Mutating a nanobody against a Brevibacillus SH3 domain-containing protein

The target is an SH3 domain-containing protein from Brevibacillus.

Target sequence: MSNPIQGTVIKRHVTSYPTPIVCNAGDILQIIKEDEQWTGWVWCRNESGLEGWVPKRYLQVNGNLGTVQHEYNSYELTVHIGEDVTITCEESGWFLCINADNQVGWVPCECIQINT

Starting nanobody: QVQLQESGGGLVQAGGSLRLSCAASGRTSSILAMGWFRQAPGTEREFVAAIYLSSGRTYYADSVKGRFTISIDKAKNTVYLQMNSLKPEDTAVYYCAAITKPSPGGEYDYWGQGTQVTVSS

Every structure here is a computed model, and every binding outcome is predicted from such models rather than measured.

Problem: State whether the nanobody mutation L32D is favourable or unfavourable for binding.

Solution: It is predicted to be unfavourable. Binder L32 rests against target K33, W43 and W53, and the mutant cannot be placed reliably. A charge beside two tryptophans is probably costly to bury. The starting nanobody remains the working design, on which each mutant is built.

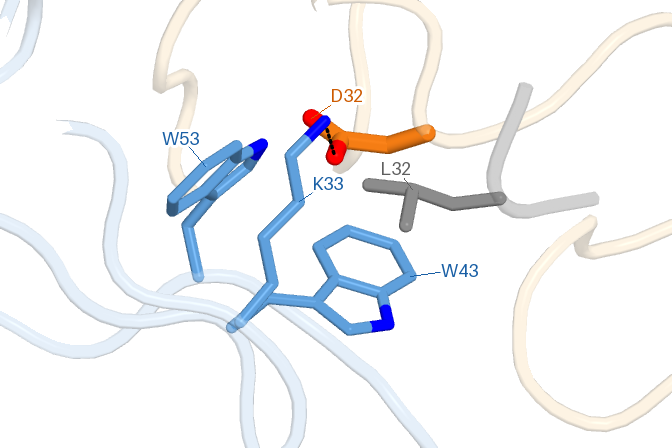
L32D beside target K33, W43 and W53, with the old side chain gray, the new one orange and target residues blue. In every panel, a dashed line is a polar contact in that particular model; the text follows the consensus of the predictions, so the two can differ.

Problem: If L32N/R57K/Y59E were built, would it bind better than the working design?

Solution: Most likely yes, by prediction. In the binder, N32 stays against target W43 and hydrogen bonds to target K33, which leucine cannot do. K57 keeps a hydrogen bond to the backbone of target S48 but loses the one to G49, and E59 largely gives up tyrosine's contact with target L50. No single mutation can be credited, and all three enter the working design.

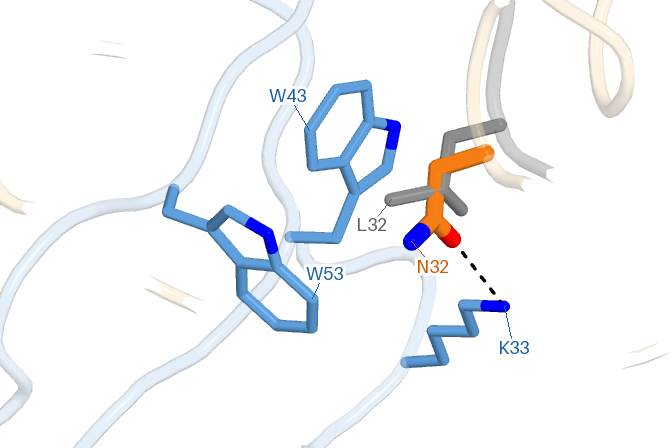
L32N beside target K33, W43 and W53.

Problem: Is I99F/P102A/P104I a stronger binder than the working design?

Solution: No, it is predicted to be far weaker. In the binder's CDR3 loop, I99 lies against target W43, P102 against target W38, W41 and W53, and P104 against target W41, E91, W94 and W106. The mutant has no dependable placement. Removing both prolines may loosen a loop shaped to these tryptophans, and phenylalanine may crowd it.

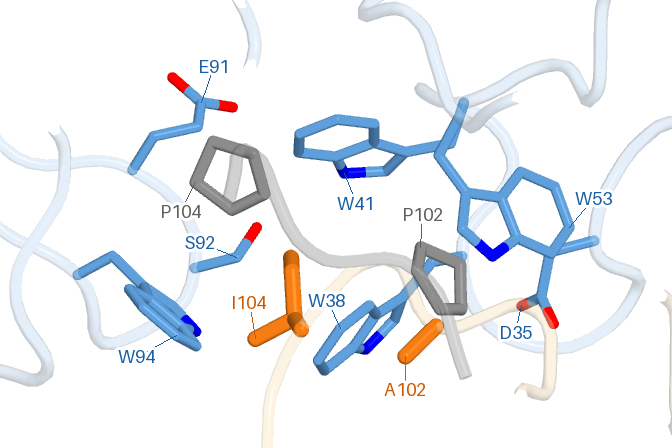
P104I and P102A, overlaid on the earlier pose, near target W38, W41, W53 and W94.

Problem: Relative to the working design, is N32A/Y108E a tighter or a looser binder?

Solution: Much looser, the model predicts, with no convincing bound arrangement. Alanine cannot make binder N32's hydrogen bond to target K33, and glutamate replaces the ring that lay against target S16 and Y17. Either loss could matter.

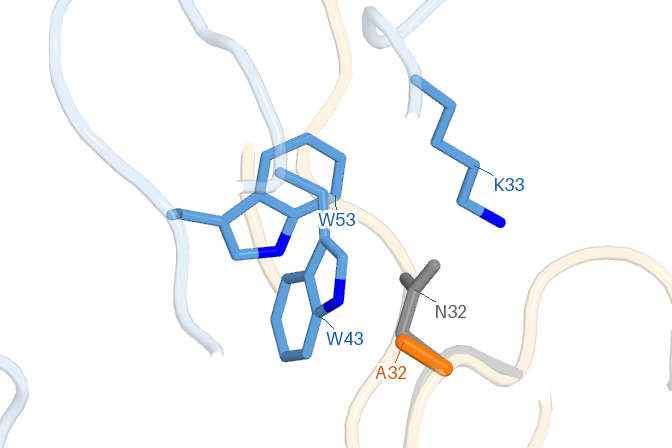
N32A, overlaid on the earlier pose, near target K33, W43 and W53.

Problem: After G105A/E107R, how well does the nanobody bind?

Solution: It is expected to bind better. Binder A105 settles against target E76, W94 and W106, which glycine only grazed. Binder R107 keeps the contact with target W94, and binder T100 gains a backbone hydrogen bond to target W53. Arginine may also suit this acidic neighbourhood better than glutamate does. Both mutations are carried forward.

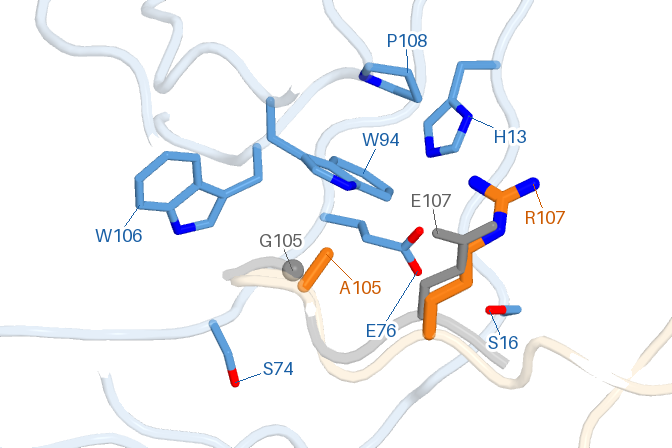
G105A and E107R near target S74, E76, W94 and W106.

Problem: Is P102V favourable or unfavourable for binding?

Solution: Strongly unfavourable, by prediction. Valine touches target W38, W41 and W53 as proline did, and adds D35, so local contacts do not explain the drop. Contacts elsewhere disappear, including binder I99 with target W43, suggesting that proline's ring holds the loop in shape.

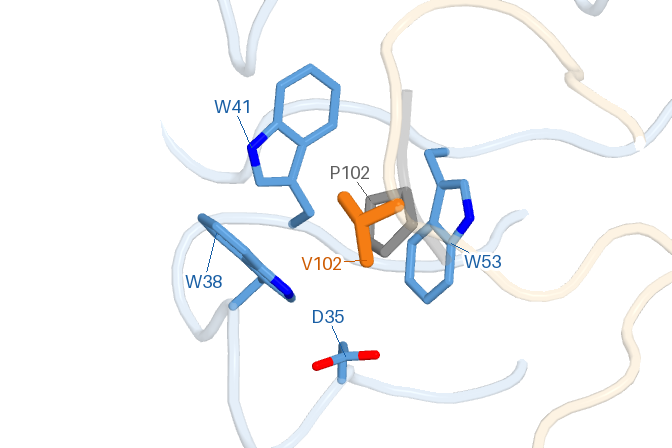
P102V among target D35, W38, W41 and W53.

Problem: Assuming P104G were built, would it beat the working design?

Solution: Probably not; its predicted binding falls short. Binder P104 nestles against target W41, W94 and W106 and makes a backbone hydrogen bond to target Y72. Glycine offers only a backbone hydrogen bond to target W106, probably leaving this aromatic pocket underfilled.

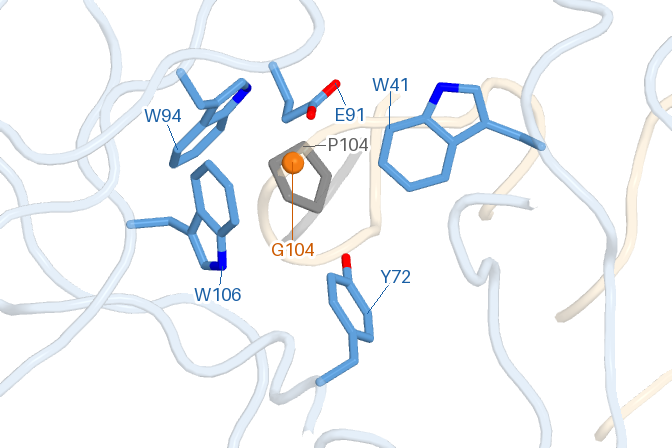
P104G near target W41, Y72, W94 and W106.

Problem: Is N32H/K101E/S103G a stronger binder than the working design?

Solution: No, it is modelled as weaker. Histidine touches target K33, W43 and W53 but lacks asparagine's hydrogen bond to K33. Binder E101 loses lysine's contact with target W38, and binder G103 loses serine's with target W94. Any of these losses could contribute.

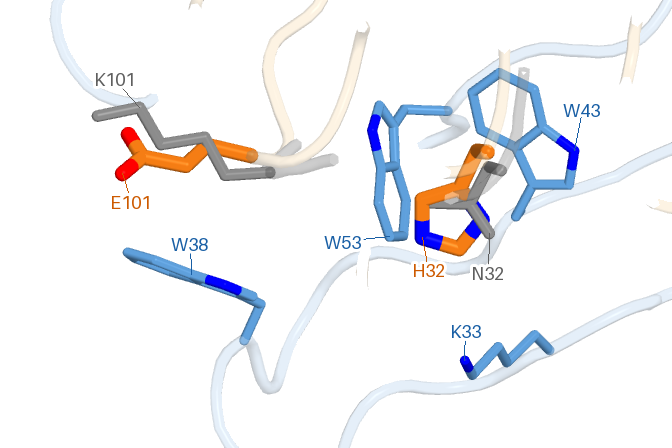
N32H and K101E near target K33, W38, W43 and W53.

Problem: Does Y52E/S55N bind more tightly or more loosely than the working design?

Solution: Far more loosely, by prediction. In the binder's CDR2 loop, Y52 hydrogen bonds to target Y17 and lies against target L50 and E51, while S55 hydrogen bonds to target E51. The mutant's position is uncertain, but replacing a ring with an acid beside that glutamate plausibly trades packing for repulsion.

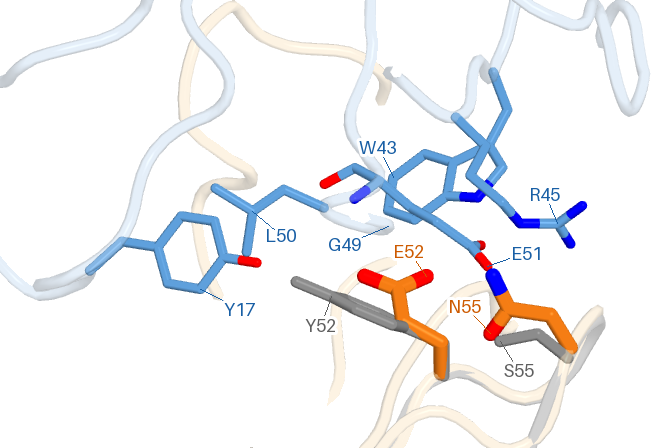
Y52E and S55N, overlaid on the earlier pose, near target Y17, L50 and E51.

Problem: After K57L/T100S/A105G, how well does the nanobody bind?

Solution: It is expected to bind much less well. Binder L57 touches target G49 and L50 but cannot keep lysine's hydrogen bond to target S48, and binder S100 loses the backbone hydrogen bond to target W53. Binder G105 exchanges alanine's packing for backbone hydrogen bonds to target S74 and E76. The three effects cannot be separated here.

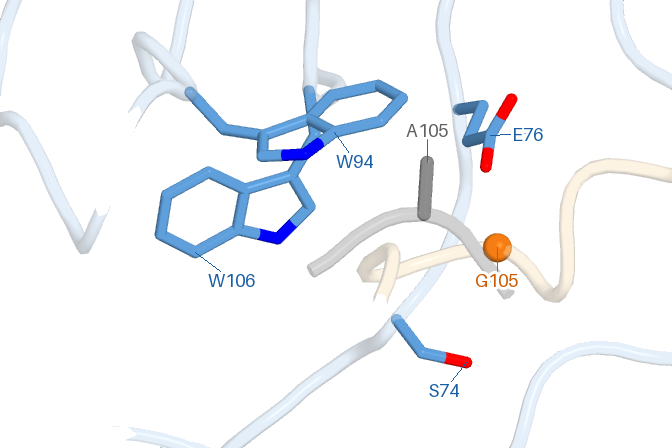
A105G near target S74, E76, W94 and W106.

Problem: State whether L53W/G106I is favourable or unfavourable for binding.

Solution: It is predicted to be favourable. Where glycine hardly reached the target, binder I106 lies against target S16, Y17, P18 and P20, and its backbone hydrogen bonds to target E76. Binder R27 also gains a salt bridge to target D35. Covering the ring-rich patch with a nonpolar side chain is a plausible benefit. Binder position 53 has no steady contact before or after, though it could act indirectly. Both mutations join the working design.

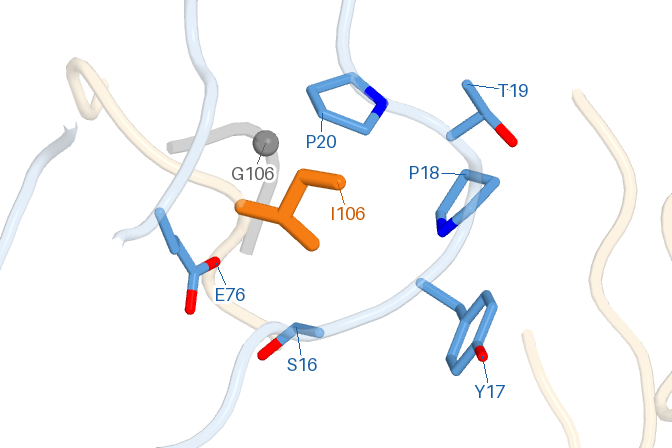
G106I near target S16, Y17, P18, P20 and E76.

Problem: If Y52G/S103D/I106D were built, would it beat the working design?

Solution: Probably not; its predicted binding falls far short, with no trustworthy placement. Glycine removes the ring lying against target P18, W43, L50 and E51. One aspartate replaces the serine that hydrogen bonds to target W94. The other replaces isoleucine, putting a probably unwelcome charge by the target's Y17 patch and acidic E76.

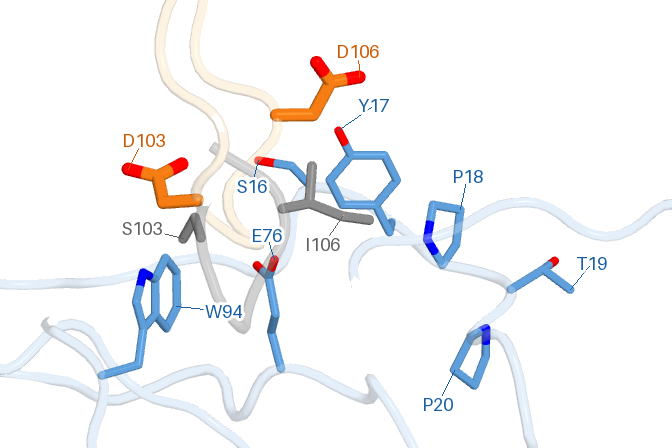
I106D and S103D near target Y17, P18, E76 and W94.

Problem: Is Y52G/T100P a stronger binder than the working design?

Solution: No, it is computed to be much weaker, and no clear complex emerges. Binder Y52's broad contact is again removed. Proline, which restricts the backbone and lacks an amide hydrogen, may also disrupt binder T100's hydrogen bond to target W53.

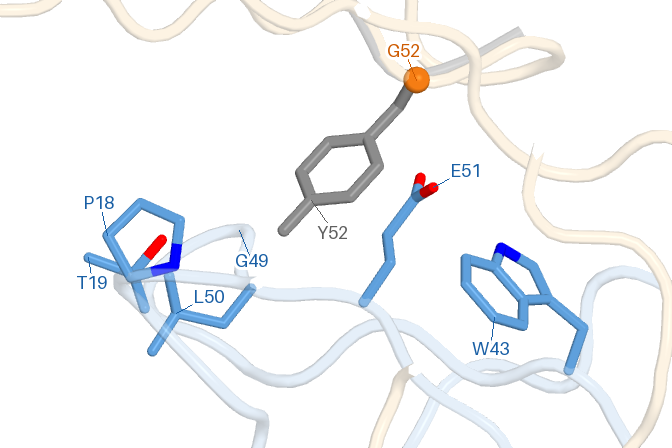
Y52G near target P18, W43, L50 and E51.

Problem: Relative to the working design, is S30D/Y108H a tighter or a looser binder?

Solution: Much looser, the model predicts. Binder S30 only brushes target K33 and D35, whereas binder Y108 rests on target Y17 and hydrogen bonds to its backbone. Neither replacement holds a steady contact. The nanobody shifts, losing salt bridges to target R12 and D35, and either mutation could be the cause.

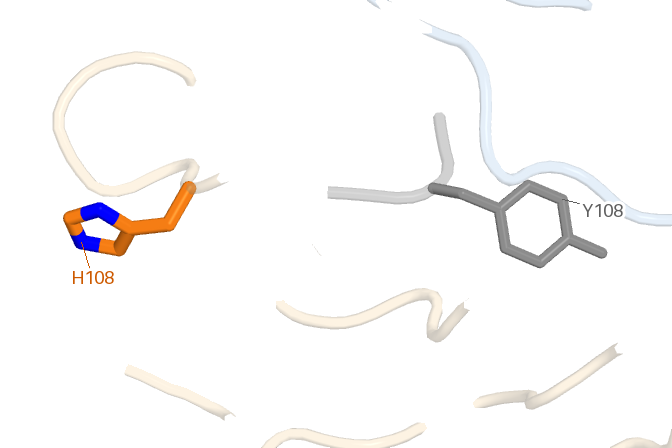
Y108H, with the old binder overlaid on the new pose and no target residue near enough to draw.

Problem: After A105G alone, how well does the nanobody bind?

Solution: It is expected to bind better. Glycine gives up alanine's packing against target E76, W94 and W106, so the contacts do not explain the gain. With isoleucine now next door, the loop may benefit from flexibility. Glycine returns to the working design.

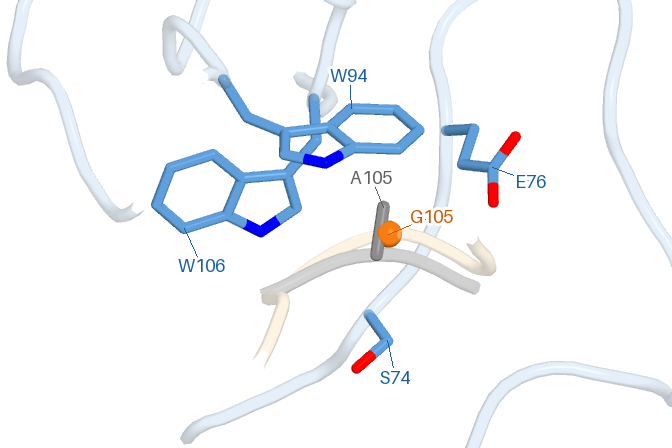
A105G beside target S74, E76, W94 and W106.

Problem: Is S54F/P102S/G105I favourable or unfavourable for binding?

Solution: Strongly unfavourable, by prediction. Phenylalanine trades a hydrogen bond to target R45 for contact with target I32, K33 and W43. Binder S102 hydrogen bonds to target D35 but leaves W38, and binder I105 presses against target S74, E76, W94 and W106. The new contacts may not repay a change in loop shape, as P102V also suggests.

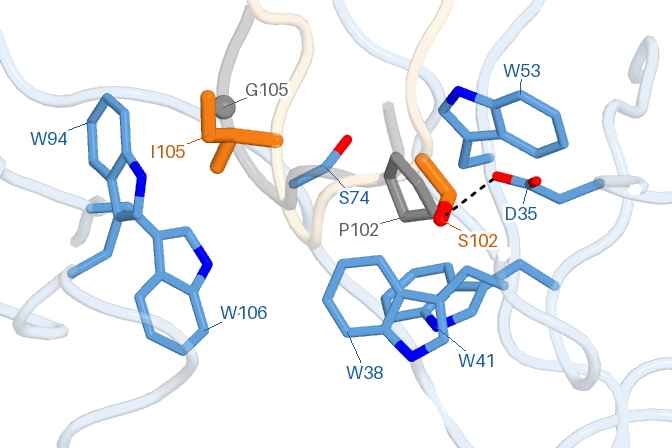
P102S and G105I near target D35, W38, W94 and W106.

Problem: Assuming R27W/P104F/G105W were built, would it beat the working design?

Solution: Probably not; its modelled binding is far poorer. Binder R27's hydrogen bond to target Q37 disappears. Binder F104 lies against target W41, P55 and Y72, while binder W105 takes over proline's former partners, target E91, W94 and W106. Neighbouring hydrogen bonds to target W94 and E76 are lost, suggesting that the bulky rings displace the loop.

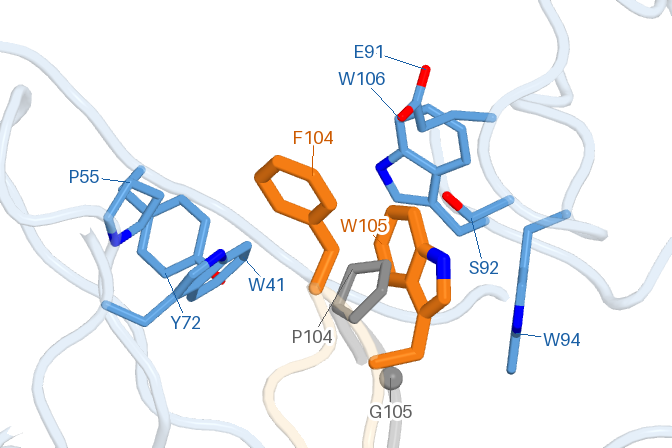
P104F and G105W near target W41, Y72, W94 and W106.

Problem: Is A50M a stronger binder than the working design?

Solution: No, it is predicted to be weaker. Both side chains touch target P18, but binder R27 loses its hydrogen bond to target Q37 and binder Y108 its packing against target Y17. The longer methionine may nudge the proteins out of alignment.

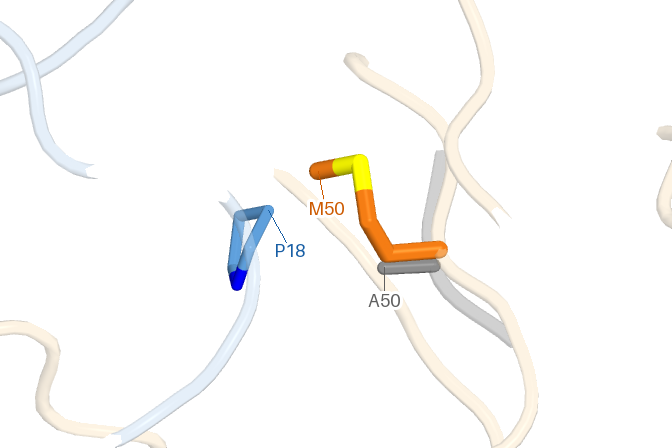
A50M beside target P18.

Problem: Does P104F/I106V bind more tightly or more loosely than the working design?

Solution: More loosely, by prediction. Phenylalanine reaches target W41, P55 and Y72 but gives up target W94 and the backbone hydrogen bond to target S74. The shorter valine keeps target S16 and P20 but loses Y17. Both changes may worsen the fit.

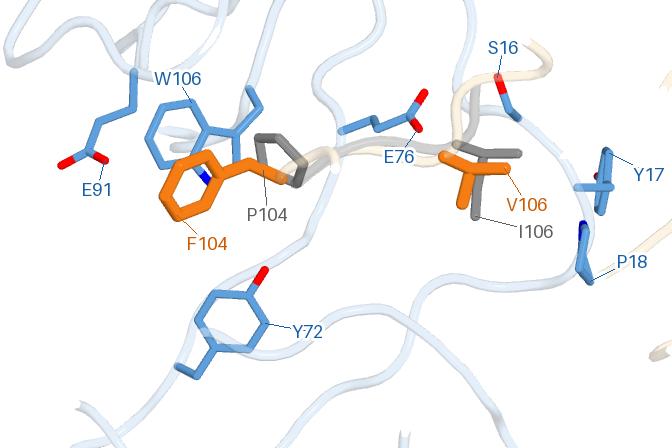
P104F and I106V near target S16, Y17, Y72 and W106.

The best design overall carries L32N/L53W/R57K/Y59E/G106I/E107R and is predicted to bind far better than the starting nanobody, with a confidently modelled interface.

Final sequence: QVQLQESGGGLVQAGGSLRLSCAASGRTSSINAMGWFRQAPGTEREFVAAIYWSSGKTEYADSVKGRFTISIDKAKNTVYLQMNSLKPEDTAVYYCAAITKPSPGIRYDYWGQGTQVTVSS

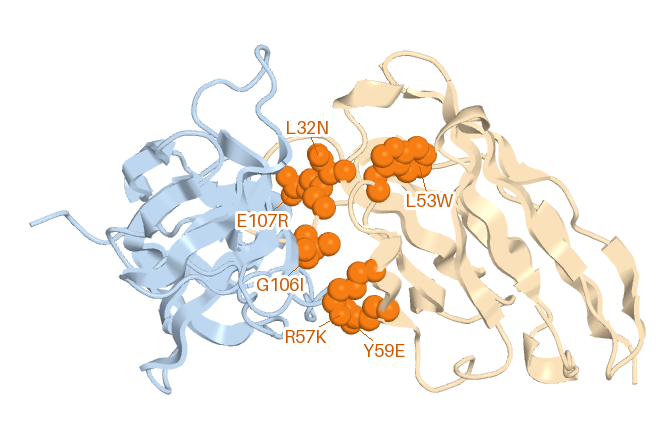
The final complex, with the target pale blue, the binder pale orange and side chains that differ from the start as orange spheres.

Against this target, the predictions favour a CDR3 shaped to a tryptophan-rich surface. Binder P102 meets target W38, W41 and W53, and binder P104 meets target W94 and W106; single mutations support proline at both. They also support glycine over alanine at binder position 105 once I106 is present, and alanine over methionine at binder position 50.

The other preferences come from combined mutations and are less certain. The models favour large nonpolar or aromatic side chains at binder Y52, I106 and Y108, around target Y17 and P18. They favour neutral hydrogen bonding from binder N32 to target K33, and from binder S54 and S55 to target R45 and E51. Binder K57 ends up against target G49, binder E59 hydrogen bonds to target T19, and binder R107 forms a salt bridge with target E110.

The predictions argue against acids at binder positions 32, 52, 106 and 108, extra bulk at 50, 104 and 105, and giving up the loop's prolines for additional contacts.